Interviewer: What surface does the binder cover on this bacterial C4-type zinc ribbon domain-containing protein?

Target: MSDNVRLLVQLQDLDIMIREISDPERAKELKTLGFEMTGLERLKTARINLAQSIETRWLVIYERLAKKHGRAVVPVEDKTCLGCFQGLPGSFYSEISAHQPVKICENCGRILYLLSR

Starting binder: MTRAEWLAERERELEEIGVRAFRKLGRERLLRMMRVLFLVELGIDDPRELDRRSEEAVDRVEARVAAQ

Designer: It covers a helical face carrying the target's Arg6, Gln10, Asp13 and Met17, and extends over Leu33 and the loop around Phe35. All structures here are predicted, and every verdict on binding is computed from them rather than measured.

Interviewer: The first round makes the swaps R10H and R35Y. What happens?

Designer: Predicted binding falls sharply. Binder Arg10 has no steady contact, while Arg35 forms a salt bridge with target Asp13 that tyrosine cannot reproduce. The variant cannot be placed reliably, so that explanation is only an inference. The starting design remains the baseline.

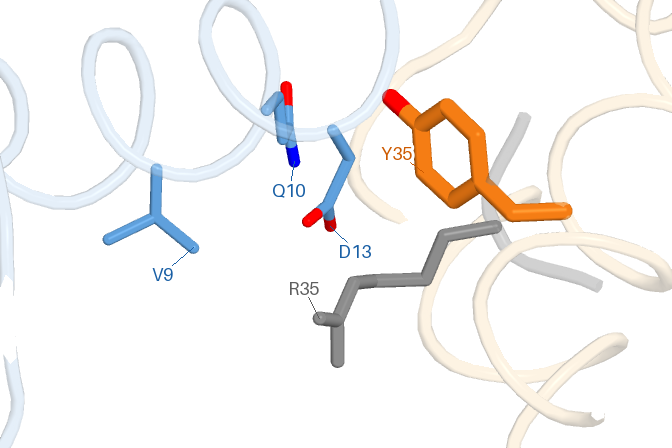
R35Y near target Val9, Gln10 and Asp13, with the old side chain gray, the new one orange and target residues blue. In every panel, a dashed line is a polar contact in that particular model; some don't hold up in repeat predictions, and the text doesn't count them.

Interviewer: What about R29E with P47H?

Designer: They are predicted to boost binding, and both enter the baseline. Binder Arg29 pairs with target Glu20 and Glu29 but sits near the like-charged Arg26. Glutamate reverses this, pairing with Arg26 while lying near Glu20. Binder His47 keeps proline's contacts with target Arg6 and Leu7 and its backbone hydrogen bond to Gln10. Neither swap can take the credit alone.

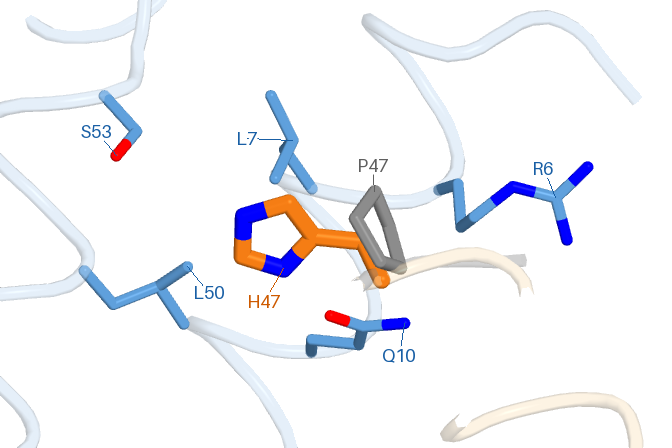
P47H beside target Arg6, Leu7 and Gln10.

Interviewer: And H47W with L50H?

Designer: That pair is predicted to diminish binding greatly. Binder Trp47 touches target Asp3 and Arg6 but loses Leu7 and the backbone bond to Gln10, perhaps because its ring is too bulky. Binder His50 adds a hydrogen bond to Gln10, which leucine only rests against, apparently without compensating.

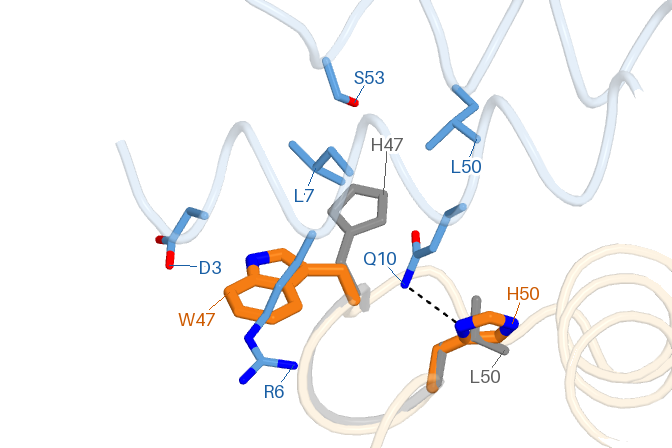
H47W and L50H around target Asp3, Arg6, Leu7 and Gln10.

Interviewer: How do H47N and R48T fare?

Designer: Far below the baseline in predicted binding. Binder Asn47 hydrogen-bonds to target Gln10, but the backbone bond and Leu7 contact go. Binder Thr48 has no lasting partner, whereas arginine pairs with target Asp3 and lies against Arg6.

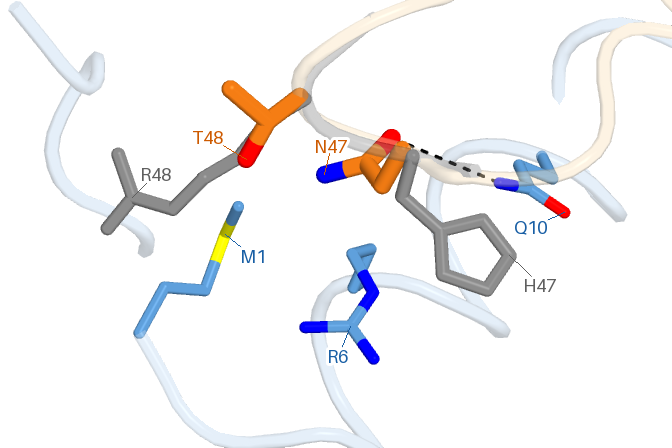
H47N and R48T near target Met1, Arg6 and Gln10, with the old binder overlaid on the new pose.

Interviewer: What does R35Y do alongside D51Y?

Designer: Expected binding drops steeply. Binder Tyr35 lies against target Gln10 and Leu14 instead of pairing with Asp13. Binder Tyr51 touches Gln10, giving up aspartate's hydrogen bond there and its salt bridge to Arg6. Aromatic contact seems a poor substitute for these charge pairs.

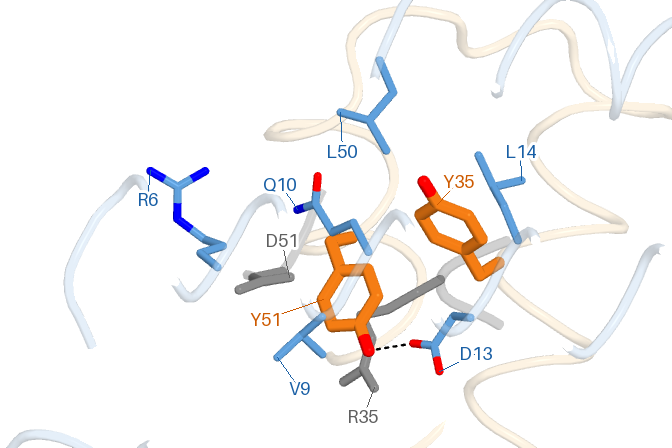
R35Y and D51Y facing target Arg6, Gln10, Asp13 and Leu14.

Interviewer: And L50E with D51N?

Designer: They are predicted to diminish binding severely, and no dependable arrangement emerges. Glutamate puts a charge where binder Leu50 meets target Gln10, while asparagine removes the charge that pairs binder Asp51 with target Arg6. Either could be responsible.

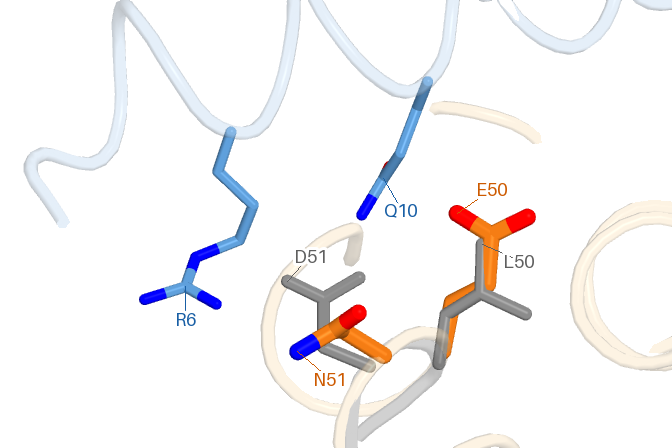
L50E and D51N near target Arg6 and Gln10, with the variant overlaid on the earlier pose.

Interviewer: What comes of A21L and L25S in the first helix?

Designer: A large loss of predicted binding. Binder Ala21 and Leu25 both touch target Leu33 and Phe35. The new Leu21 reaches only Phe35, and the small, polar Ser25 holds neither, probably leaving this hydrophobic patch less well covered.

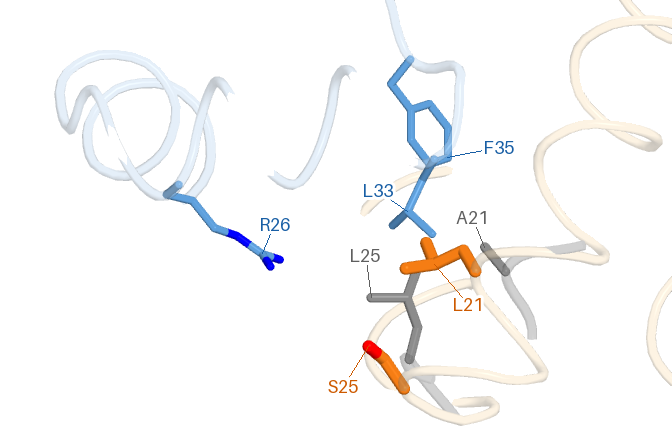
A21L and L25S by target Arg26, Leu33 and Phe35.

Interviewer: What about R10F with K24R?

Designer: Modelled binding is much weaker. Binder Phe10 meets target Met37, where arginine only grazes Glu36. Binder Arg24 keeps lysine's contact with target Leu33 and adds a salt bridge to Glu29. A few hydrophobic contacts slip elsewhere, but the contacts do not clearly explain such a drop.

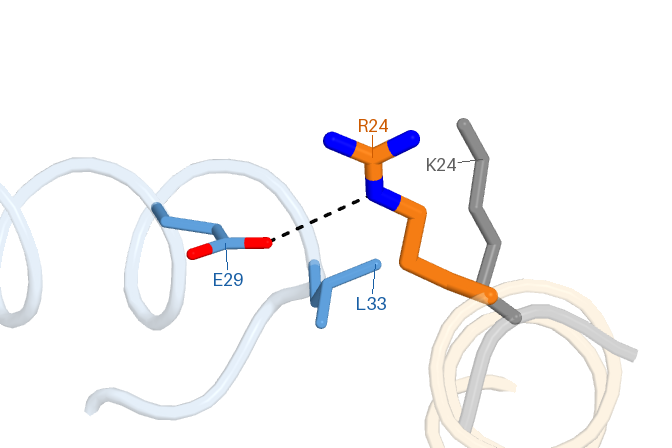
K24R beside target Glu29 and Leu33.

Interviewer: How about M33L and L37K in the second helix?

Designer: Together they are predicted to boost binding, so both join the baseline. Binder Leu33 keeps methionine's contacts with target Leu30 and Phe35, though not Met17. Binder Lys37 still touches Phe35, adds Met37 and hydrogen-bonds to the backbone of Glu36. Lysine plausibly suits this loop because its carbon chain can cover nonpolar groups while its tip reaches a carbonyl. Meanwhile, binder Glu29 changes partner from target Arg26 to Arg71.

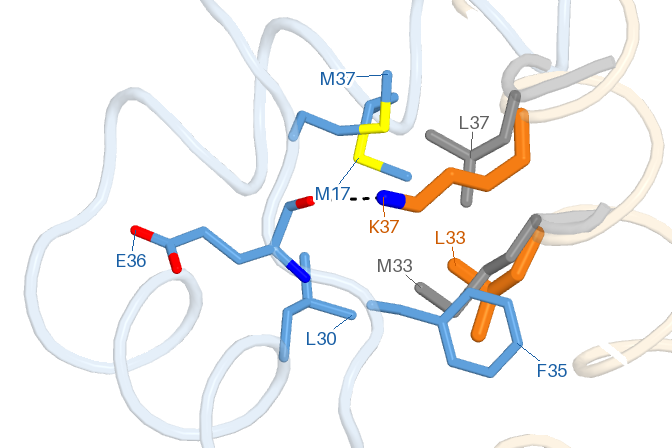
M33L and L37K against target Met17, Leu30, Phe35, Glu36 and Met37.

Interviewer: From there, K24Y with L33N?

Designer: Predicted binding plunges, and the binder's placement becomes uncertain. Tyrosine replaces the flexible lysine lying on target Leu33. Asparagine puts a polar amide where the binder meets target Leu30 and Phe35, which is likely unfavorable.

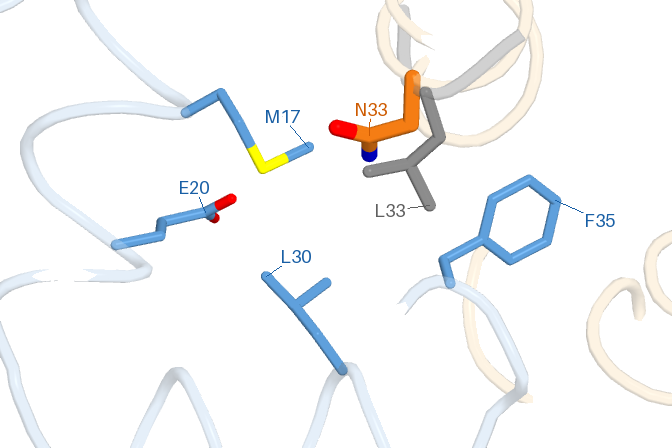
L33N near target Met17, Glu20, Leu30 and Phe35, with the variant overlaid on the earlier pose.

Interviewer: And R20W with V40Y?

Designer: These are predicted to diminish binding heavily, again without a trustworthy structure. In the baseline, binder Arg20 hydrogen-bonds to the backbone of target Thr32. Binder Val40 nestles against target Met37 and Arg42, with its backbone bonded to the latter. Large rings may not fit these places.

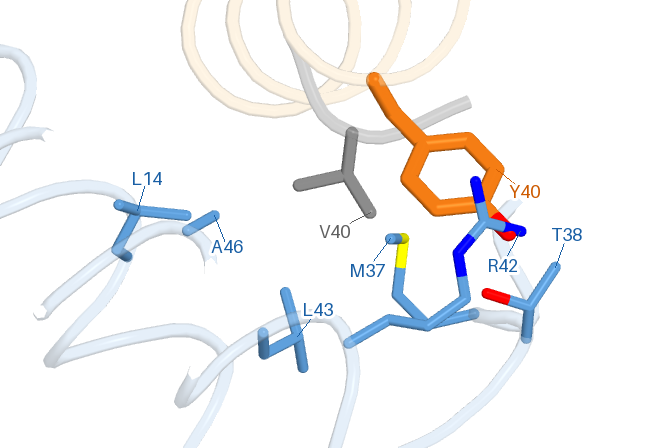
V40Y among target Leu14, Met37, Thr38 and Arg42, with the variant overlaid on the earlier pose.

Interviewer: What do L33F and R48Q bring?

Designer: A steep decline in expected binding. Binder Phe33 adds target Met17 and Glu20 to leucine's contacts, so touching more is no guarantee of improvement. Binder Gln48 reduces the salt bridge with target Asp3 to a neutral hydrogen bond, which may contribute.

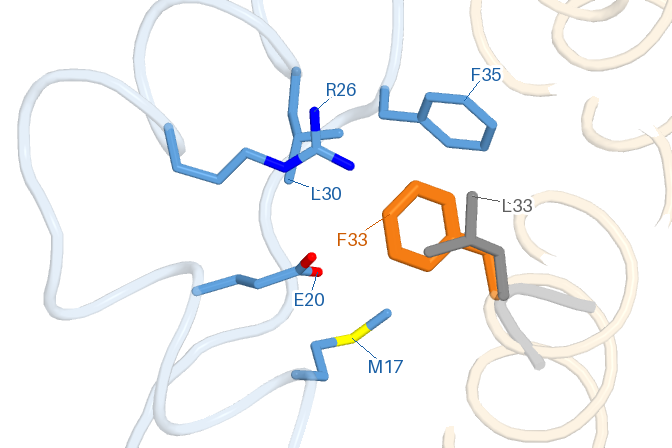
L33F among target Met17, Glu20, Leu30 and Phe35.

Interviewer: And L33M with L50F?

Designer: The prediction is for much poorer binding. Binder Met33 regains target Met17, and Phe50 touches Gln10 just as leucine does. Binder contacts with target Leu115 and Arg117 fade, but the cause of so large a loss is unclear.

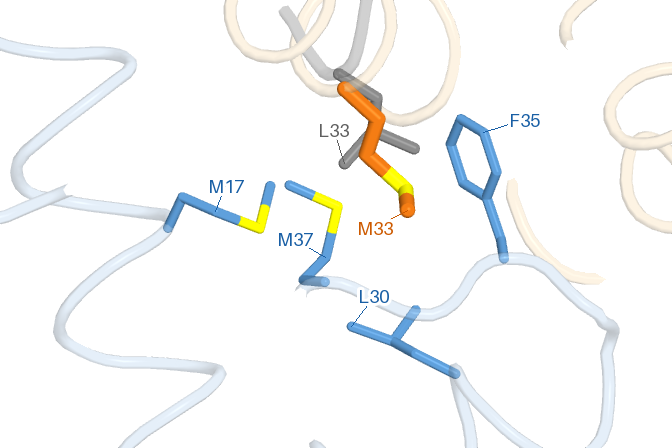
L33M next to target Met17, Leu30, Phe35 and Met37.

Interviewer: What happens with G18L and R27F?

Designer: They are predicted to diminish binding. Binder Leu18 rests on target Phe35, which glycine only brushes, and Phe27 stays against target Arg117 without arginine's like charge. Both look helpful, but binder Ile17 loses Phe35 and binder Glu29 loses its bridge to Arg71, which may outweigh them.

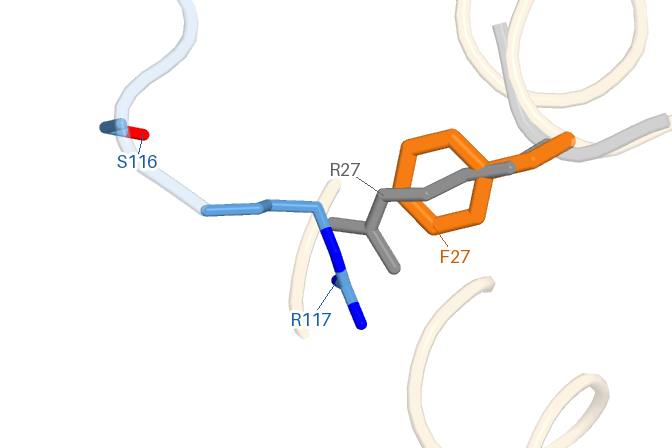
R27F beside target Ser116 and Arg117.

Interviewer: How about I17Y and H47Q?

Designer: Computed binding suffers badly. Binder Tyr17 keeps isoleucine's contact with target Gly34 but not Phe35. Binder Gln47 retains target Arg6 and Leu7, yet loses Asp3 and the backbone bond to Gln10.

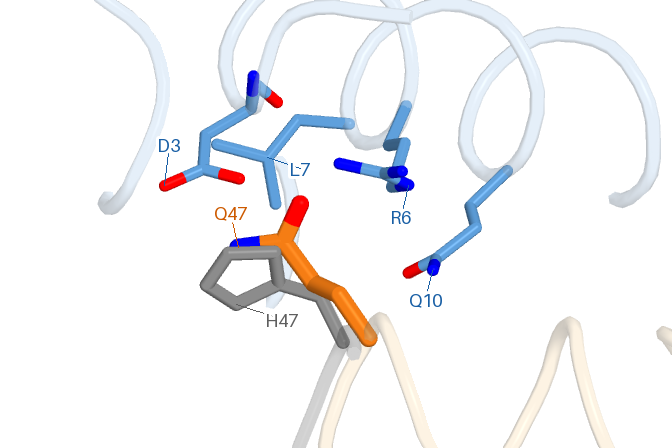
H47Q near target Asp3, Arg6, Leu7 and Gln10.

Interviewer: And L33F paired with H47P?

Designer: This is predicted to diminish binding, though less than L33F with R48Q. Binder Phe33 again adds target Met17. Proline keeps the backbone bond to target Gln10 but lacks histidine's contact with Asp3. Their separate effects remain unresolved.

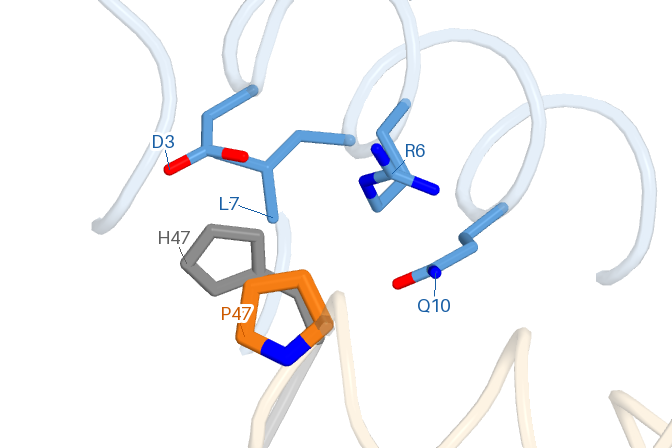
H47P by target Asp3, Arg6, Leu7 and Gln10.

Interviewer: What about L33E with K37R?

Designer: Predicted binding falls a long way. Binder Glu33 keeps target Phe35 but loses Leu30 and brings a negative charge near Glu20, probably a poor match. Binder Arg37 preserves lysine's Phe35 contact and bond to the Glu36 backbone, but loses target Met37.

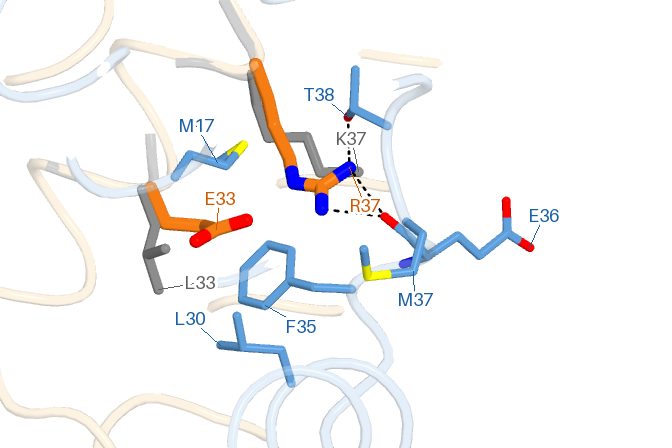
L33E and K37R around target Leu30, Phe35, Glu36 and Met37.

Interviewer: Which design comes out best overall?

Designer: The one carrying R29E, M33L, L37K and P47H, which has a confidently modelled interface and is predicted to bind better than the start.

Final binder: MTRAEWLAERERELEEIGVRAFRKLGREELLRLMRVKFLVELGIDDHRELDRRSEEAVDRVEARVAAQ

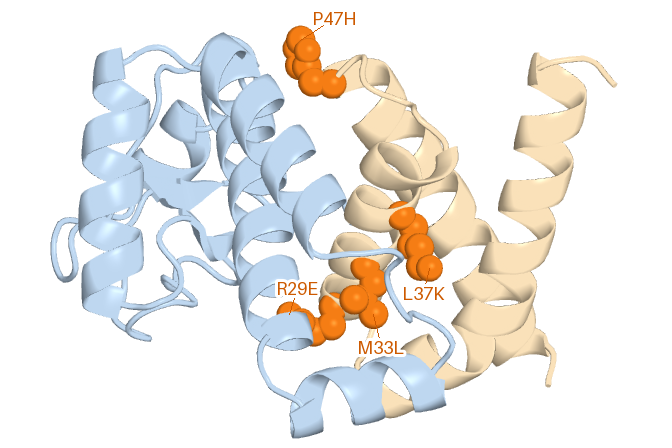
The final complex, with the target pale blue, the binder pale orange and the side chains changed from the start as orange spheres.

Interviewer: So what does this target want from a binder?

Designer: The predictions favor hydrophobic cover over target Leu30, Leu33 and Phe35, supplied by binder Ile17, Ala21, Leu25 and Leu33. Along the target's loop, they favor binder Lys37 reaching the backbone and a compact Val40. They also favor complementary charges: binder Glu29, Arg35, Arg48 and Asp51 pair with target Arg71, Asp13, Asp3 and Arg6, respectively. Near target Gln10, the preferred arrangement is binder Leu50 with a His47 that keeps its backbone hydrogen bond.

They argue against polar or acidic residues at binder position 33, giving up the salt bridges at 35, 48 and 51, and adding large aromatic rings simply to gain contact. Because every swap comes with a partner, these preferences are inferred from pairs.